# Mutating a minibinder against a Brevundimonas mRNA interferase

The target was an mRNA interferase from Brevundimonas.

Target sequence: MVQRGEIWWIKLDPTVGHKIRKTRPCVIVSPDAMNRSGASIIVPLTGGGAHRRFRVPASVQDKPGSAAVDQVRTVDHTRLGRRIGEADPRLLREVLAVLREMFED

Starting binder: QDANYFAAEILIEYIINPDDIDEDDFDFTLKIAIAENKKNPILVKALKKAQKAMKKGKKLKLSPETLKELYEFISKEDGDEELLEIVKKQ

Predicted starting complex, target first:
């Protein structure tokens, strides 16, 4: 069962003009009530830009990276691949705070 | 789908679309894939080869034998038919 704070391989749509989709590590940020209904909101994890606005430092498998909160999106659960691990609660809290900042007046 | 499947899929992405790779994003992705596949030396070697090729701005070249192994990892998990067709053409 998919839960908020989990990190998964997720199959993202390919770039326009390319045939193969991009599968990337992502953190689940949607509440579990939504997760139980077949779709989740996710934030991709990447290797750079932790200092950039709307990015949050993250670590996966002891590899440093960042959560690209500006790339938040919803995915159907058919796009979930494999669970990698869990974000620590502090990372999840910071990602949620950035989401709130992005949508404040 | 298991860790082998995703490592194979990631390698094929680089082979097919090397010019559509963001280096920071893909390097992180490769590091995670290596960590998940430590017990598969064929995949670890191929993933590390991809890291080196990307840092040098070069295309990834894998032997026909390695490409066949990637195909088997993908097909074992009843992978995407579009992905399997692309791999066959390599």
């Amino acid at each position: 069962m998919v839960q908020r704070g989990e990190i998964w391989w997720i199959k993202l749509d390919p770039t326009v003009g390319h045939k193969i989709r991009k599968t990337r590590p992502c953190v689940i940020v949607s509440p579990d009530a939504m997760n139980r209904s077949g779709a989740s909101i996710i934030v991709p994890l990447t290797g750079g830009g932790a200092h950039r606005r709307f990015r949050v430092p993250a670590s996966v498998q002891d590899k440093p990276g960042s959560a690209a909160v500006d790339q938040v999106r919803t995915v159907d659960h058919t796009r979930l691949g494999r669970r990698i691990g869990e974000a620590d609660p502090r990372l999840l809290r910071e990602v949620l705070a950035v989401l709130r900042e992005m949508f404040e007046d | 789908q298991d860790a082998n499947y995703f490592a194979a899929e990631i390698l094929i992405e680089y082979i097919i679309n090397p010019d559509d790779i963001d280096e920071d994003d893909f390097d992180f992705t490769l590091k995670i894939a290596i960590a998940e596949n430590k017990k598969n030396p064929i995949l670890v070697k191929a993933l590390k080869k991809a890291q080196k090729a990307m840092k040098k701005g070069k295309k990834l070249k894998l032997s026909p034998e390695t490409l066949k192994e990637l195909y088997e990892f993908i097909s074992k998990e009843d992978g995407d038919e579009e992905l399997l067709e692309i791999v066959k053409k390599q």

Nothing was measured at the bench; all structures and effects on binding were computed predictions.

## 1. Phe6 to Arg and Glu9 to Ser

In the binder's first helix, Phe6 lay against target Trp9, Lys11, Thr23, Gly81 and Arg82, while Glu9 bonded to target Arg21 and Thr23. The predicted consequence of mutating both was much weaker binding.

Arg6 sat near the target's like-charged Arg82, and Ser9 lost the salt bridge; either could have been responsible. The starting design remained the parent, the best design so far and the base for the next variant.

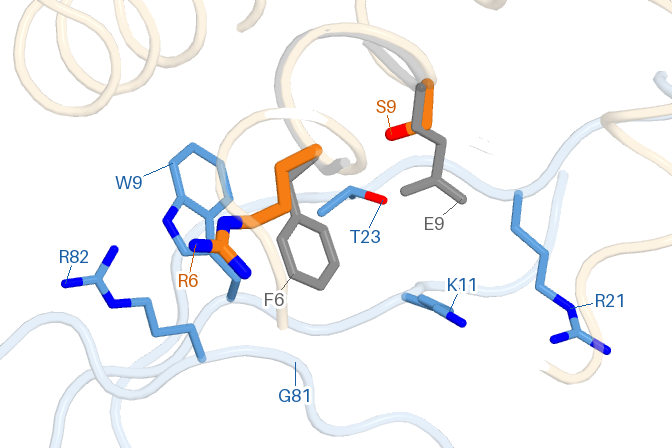
Phe6 to Arg and Glu9 to Ser (old side chains gray, new orange), with target Trp9, Arg21, Thr23 and Arg82 in blue. Only one of the repeated predictions is pictured each time, with dashes for its possible hydrogen bonds; a bond that most other predictions lack is treated as absent in the text.

## 2. Asp20 to Ser

Asp20, in a binder loop, touched target Thr15 and His18 and formed a salt bridge with Lys22. Relative to the parent, serine made the modelled interaction neither stronger nor weaker.

Ser20 contacted only His18, suggesting that the salt bridge was dispensable. The mutation was not kept.

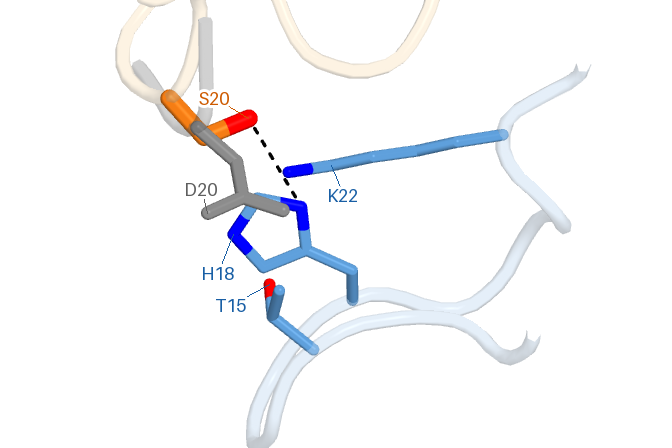
Asp20 to Ser beside target Thr15, His18 and Lys22.

## 3. Glu36 to Arg and Glu82 to Phe

Binder Glu36, in helix 2, hydrogen-bonded to target Trp9 and paired with Arg82; binder Glu82, in helix 5, grazed target Lys19. Introducing these mutations sharply lowered predicted affinity, and both were dropped.

Arg36 reached the backbone of target Arg83 and Ile84 instead, and Phe82 met target Ile20. The charge reversal was a plausible cause, though it was not tested alone.

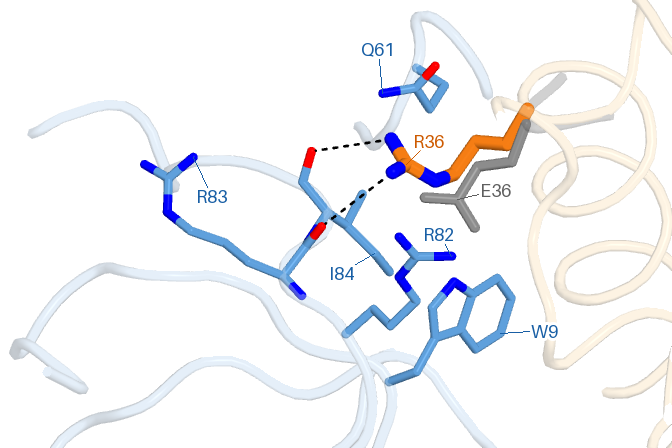
Glu36 to Arg among target Trp9, Arg82, Arg83 and Ile84.

## 4. Glu82 to Gln

This mutation neutralized binder Glu82, at the fringe of target Lys19. The computed result was essentially unchanged binding, and the parent stayed.

Gln82 made similarly faint contact, so the charge here probably contributed little.

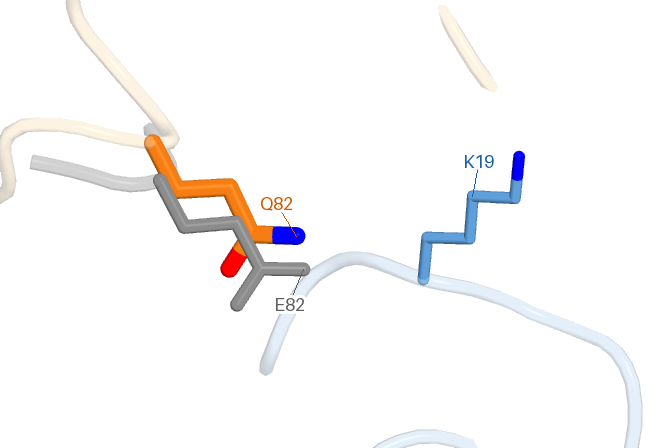
Glu82 to Gln near target Lys19.

## 5. Asp20 to Gly, Phe28 to Asp and Ala35 to Lys

In binder helix 2, Phe28 nestled among target Pro25, Leu45 through Gly47, Val60 and Lys63 through Gly65, while Ala35 brushed target Gln61. Binder Asp20 held target Thr15, His18 and Lys22. Compared with the parent, the variant was predicted to bind far more weakly and was discarded.

It could not be placed reliably on the target, leaving its contacts unknown. Putting a charge into Phe28's largely nonpolar pocket was the likeliest problem, although the other mutations may have contributed.

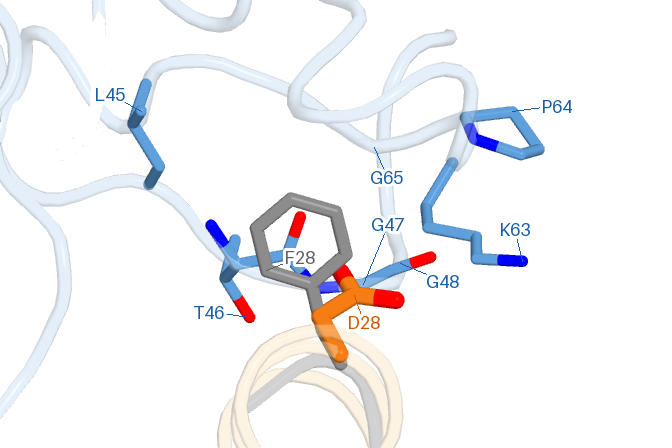
Phe28 to Asp, overlaid on the parent's pose, with target Leu45, Thr46, Lys63 and Pro64.

## 6. Phe6 to Trp

This variant enlarged binder Phe6, the ring beside target Trp9 and Arg82. Introducing tryptophan lowered the expected affinity, so phenylalanine stayed.

Trp6 reached target Leu80 but lost Arg82. The larger ring apparently fitted this patch less well, despite new polar contacts elsewhere.

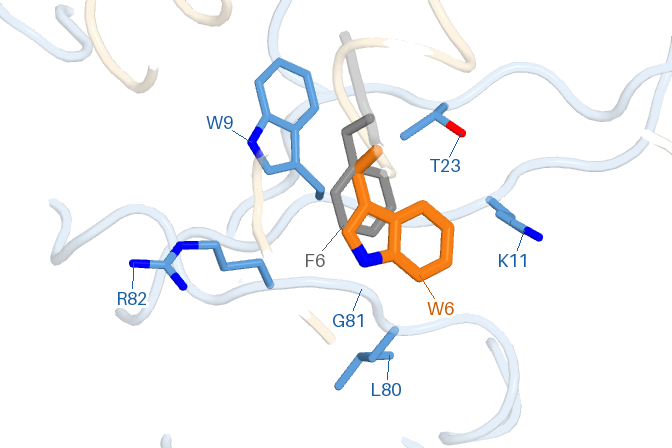
Phe6 to Trp against target Trp9, Lys11, Leu80 and Arg82.

## 7. Ile12 to Val and Asp20 to Glu

Binder Ile12, in helix 1, rested on target Ile20, and binder Asp20 spanned target Thr15, His18 and Lys22. The pair of mutations preserved predicted binding and was not adopted.

Val12 scarcely reached Ile20, and Glu20 kept only His18, again suggesting that the loop's other contacts were optional.

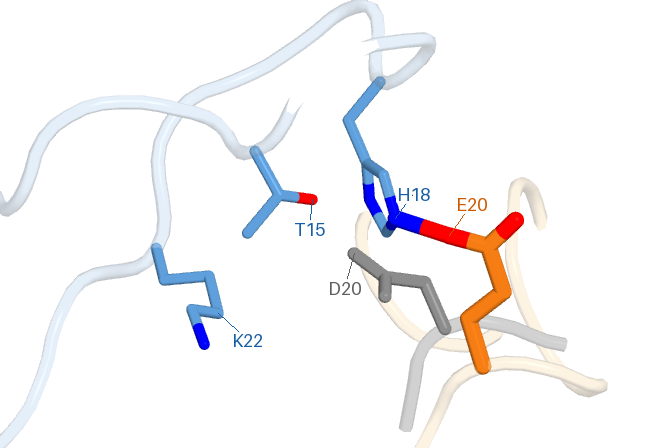
Asp20 to Glu with target Thr15, His18 and Lys22.

## 8. Ile16 to Ala

Binder Ile16, at the end of helix 1, only skimmed target Ile20. Relative to the parent, alanine made the modelled interaction stronger, and this variant became the parent.

Ala16 hardly touched the target either. However, binder Glu82 gained contact with target Lys19, and binder Ile86 took over from Ile12 against target Ile20. Removing bulk may have let helix 5 settle closer.

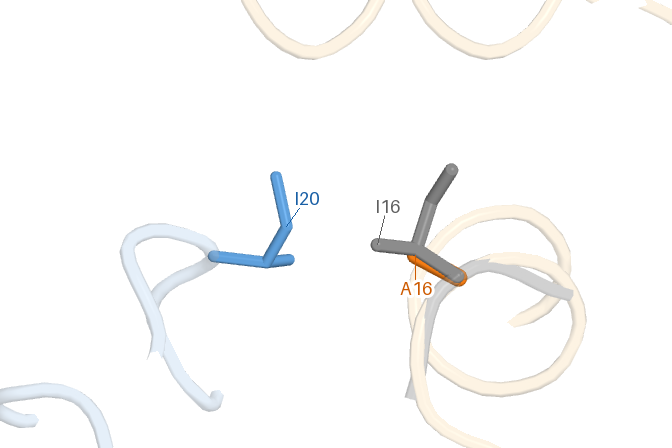
Ile16 to Ala next to target Ile20.

## 9. Glu13 to Pro

Binder Glu13, in helix 1, lay along target Ile20 and Lys22 and formed a salt bridge with Arg24. Introducing proline lowered predicted affinity, and it was rejected.

Pro13 retained the packing but lost the bridge. Proline also lacks the backbone hydrogen that helices use for bonding, which may have added to the cost.

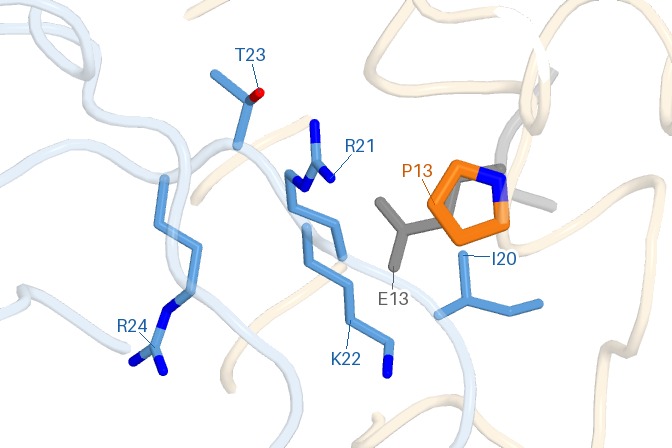
Glu13 to Pro alongside target Ile20, Lys22 and Arg24.

## 10. Glu9 to Asp and Glu82 to Pro

In this parent, Glu9 hydrogen-bonded to target Thr23, and Glu82 leaned on target Lys19 and Ile20. The computed consequence of the mutations was greatly weakened binding, so neither was kept.

Asp9 held Thr23 and added a salt bridge to target Arg21, whereas Pro82 made no lasting contact. Proline may have distorted helix 5, but the two effects were not separated.

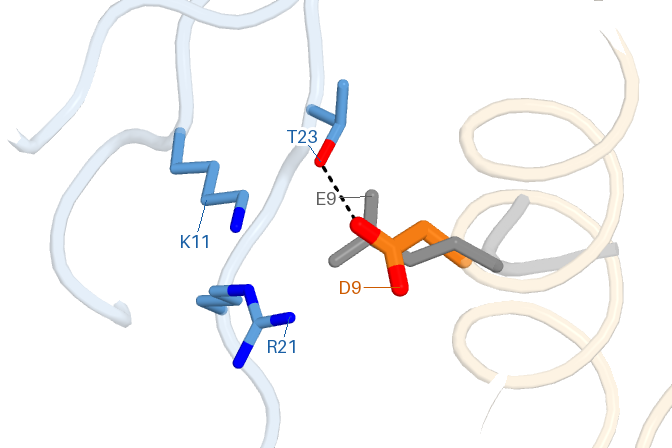
Glu9 to Asp near target Lys11, Arg21 and Thr23.

## 11. Asp2 to Ser and Glu82 to Asp

Asp2, in the binder's opening loop, grazed target Arg82, while binder Glu82 touched target Lys19 and Ile20. Against the parent, the predicted interaction grew stronger, and both mutations were carried forward.

Ser2 remained peripheral, Asp82 kept only Lys19, and binder Phe6 gained contact with target Lys11. These small shifts did not clearly explain the improvement.

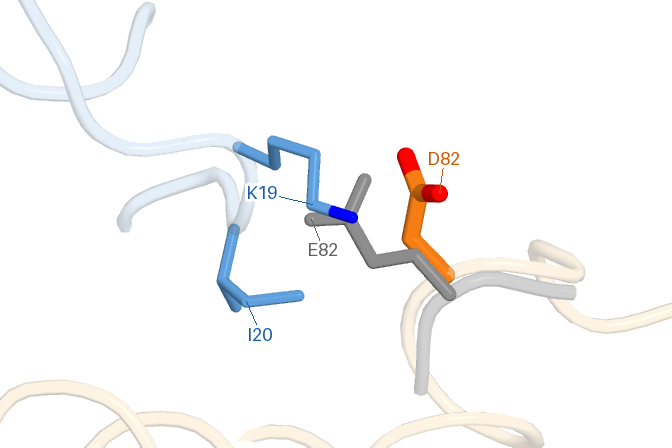
Glu82 to Asp beside target Lys19 and Ile20.

## 12. Gln1 to His and Asp24 to Glu

Binder Gln1 hydrogen-bonded to target Lys11. Binder Asp24, in helix 2, lay against target Gly47 and Gly48, bonding backbone to backbone with the former. Introducing the mutations reduced modelled affinity, and the parent stood.

His1 made only glancing contacts, and Glu24 kept just Gly48. Either lost hydrogen bond could have mattered.

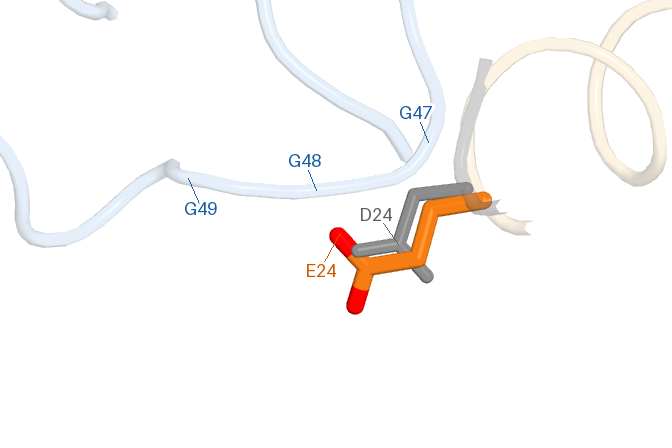
Asp24 to Glu by target Gly47, Gly48 and Gly49.

## 13. Ile21 to Lys

Ile21, in the binder loop before helix 2, had no persistent target contact. The predicted effect of lysine was weakened binding, so isoleucine stayed.

Lys21 just brushed target His18, while neighboring binder Asp20 let go of target Thr15. An extra positive charge may have been unwelcome near this basic stretch of the target.

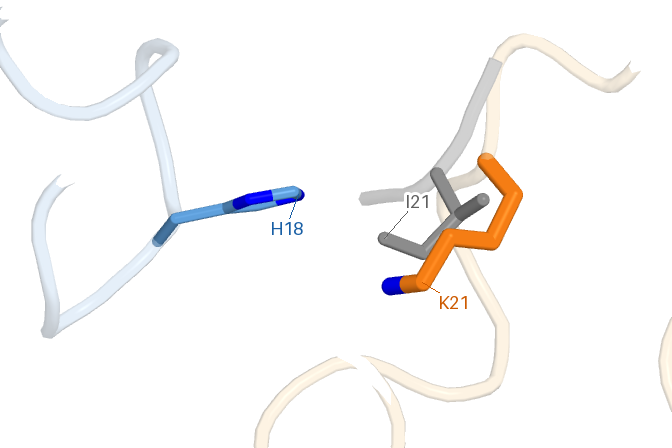
Ile21 to Lys near target His18.

## 14. Asn17 to Tyr and Asp24 to Leu

The binder's loop residue Asn17 rested on target His18, and its Asp24 on target Gly47 and Gly48. Relative to the parent, the computed interaction was about as strong, and the variant was set aside.

Tyr17 added contacts with target Ile20 and the Lys19 backbone, while Leu24 lost Gly47. Gains and losses may have cancelled.

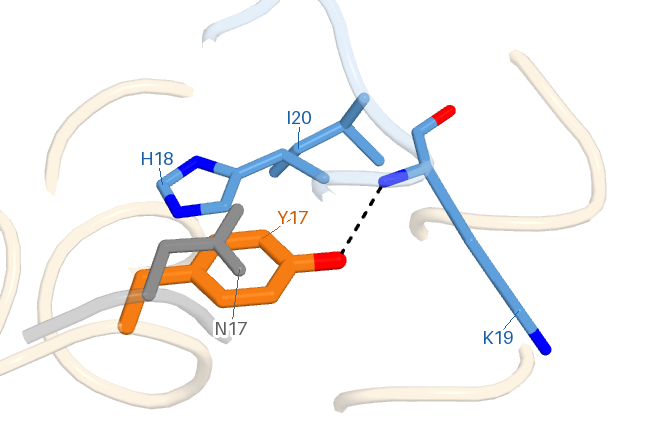
Asn17 to Tyr with target His18, Lys19 and Ile20.

## 15. Asn17 to Glu

Here binder Asn17, next to target His18, changed alone. Introducing glutamate maintained predicted affinity, leaving the parent in place.

Glu17 hydrogen-bonded to the backbone of target Lys19 and Ile20, but binder Asp82 and Leu83 lost their hold on those residues, perhaps an even trade.

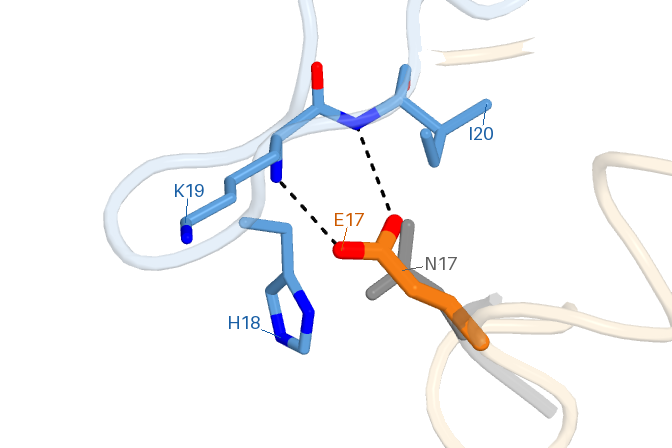
Asn17 to Glu with target His18, Lys19 and Ile20.

## 16. Ala3 to Asp, Ile10 to Met and Glu36 to Trp

In binder helix 1, Ala3 touched target Arg82 and Ile10 touched target Trp9; binder Glu36 bonded to both target residues. The modelled consequence of the mutations was far weaker binding, and all were dropped.

Asp3 and Met10 made little or no contact. Trp36 lay against target Trp9 and Ile84 without glutamate's polar bonds. The combined losses around Trp9 and Arg82 were probably to blame.

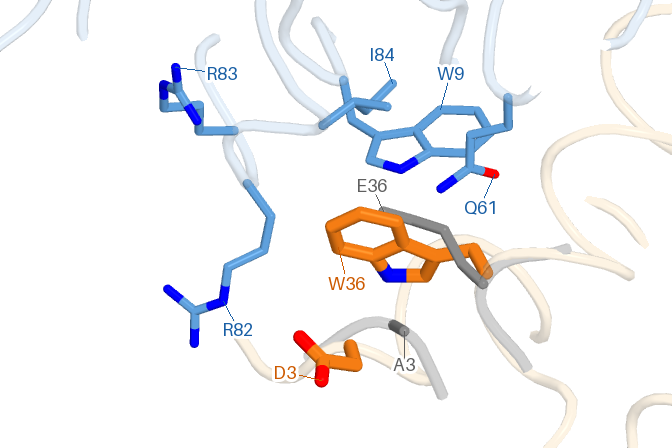
Glu36 to Trp and Ala3 to Asp around target Trp9, Arg82 and Ile84.

## 17. Phe28 to Trp and Glu36 to Tyr

Binder Phe28 filled the pocket around target Leu45 and Val60, while binder Glu36 linked target Trp9 and Arg82. Compared with the parent, this variant's predicted interaction was much weaker, and it was rejected.

Trp28 kept the pocket contacts and added hydrogen bonds to the target backbone. Tyr36 hydrogen-bonded to Arg82, but the salt bridge and the bond to Trp9 disappeared. Losing the acid, or crowding the pocket, may have outweighed the gains.

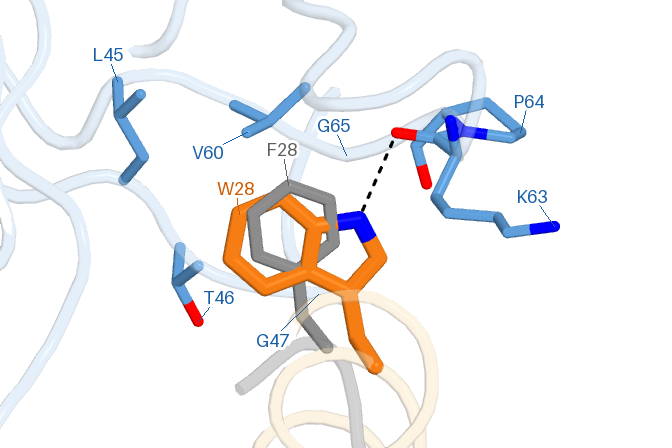
Phe28 to Trp among target Leu45, Val60, Lys63 and Pro64.

## 18. Ser2 to Leu, Asn17 to Ser and Asp82 to Asn

Binder Ser2 skimmed target Arg82, while binder Asn17 and Asp82 touched target His18 and Lys19, respectively. Introducing the mutations greatly lowered computed affinity, so none was retained.

Each new residue still met the same partner, though binder Gln1 and Phe6 lost target Lys11. The contacts did not readily account for so large a drop.

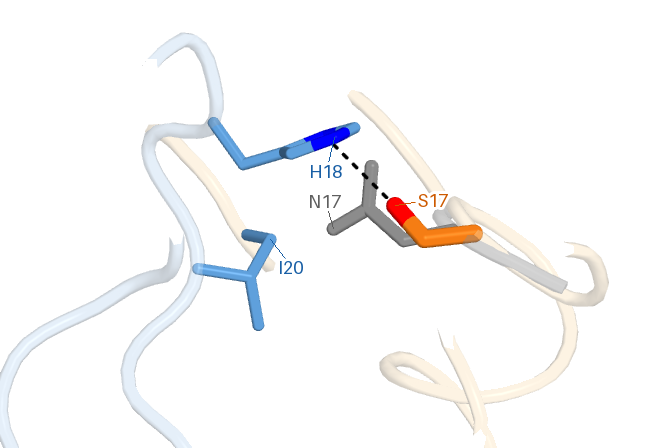
Asn17 to Ser beside target His18 and Ile20.

## 19. Asn17 to Asp, Ile32 to Val and Leu83 to Gln

Binder Asn17 touched target His18; Ile32, in helix 2, sat among target Trp9, Val60, Lys63 and Ile84; and Leu83, in helix 5, met target Ile20. The predicted consequence was strengthened binding, and all three mutations were kept.

Asp17 added a hydrogen bond to His18, Val32 exchanged Lys63 for target Pro25, and Gln83 largely withdrew. Added negative charge or a better fit at position 32 could have helped, but no mutation was isolated.

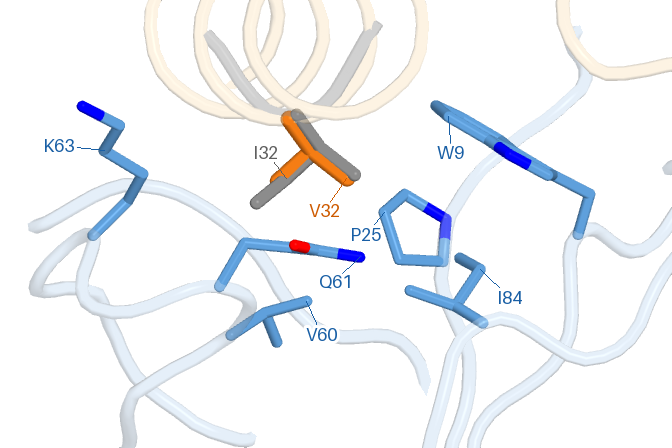
Ile32 to Val among target Trp9, Pro25, Val60, Lys63 and Ile84.

## What this target wants from a binder

Variant 19 was the best design, with far better predicted binding than the start. It carried Asp2 to Ser, Ile16 to Ala, Asn17 to Asp, Ile32 to Val, Glu82 to Asp and Leu83 to Gln.

Final binder: QSANYFAAEILIEYIADPDDIDEDDFDFTLKVAIAENKKNPILVKALKKAQKAMKKGKKLKLSPETLKELYEFISKEDGDEDQLEIVKKQ

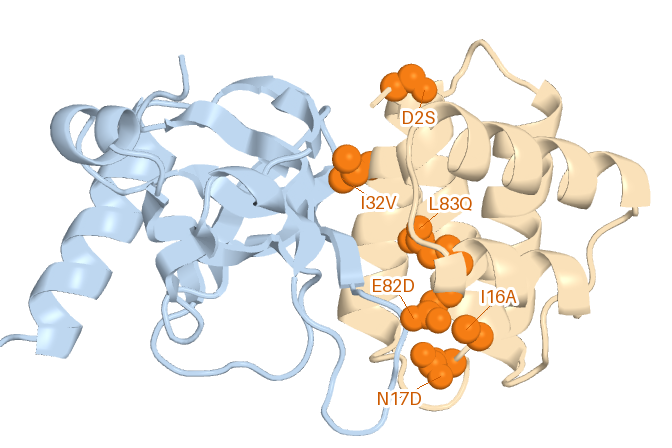
The final complex, with the target pale blue, the binder pale orange and mutated side chains as orange spheres.

The predictions favored a nonpolar core of well-matched size: binder Phe6 beside target Trp9, Phe28 in the target's Leu45 and Val60 pocket, and Ile10 and Val32 also against Trp9. Around it, they favored acids facing the target's arginines, with binder Glu9, Glu13 and Glu36 meeting Arg21, Arg24 and Arg82, respectively. Every variant replacing Glu36 fared far worse, although each carried other mutations.

The gains came mostly from changes at the edges, most clearly a small side chain at binder position 16, while positions 17 and 20 tolerated several residues. The predictions argued against tryptophan or charged residues in place of the anchoring phenylalanines, proline in the contacting helices, and added positive charge near this basic surface.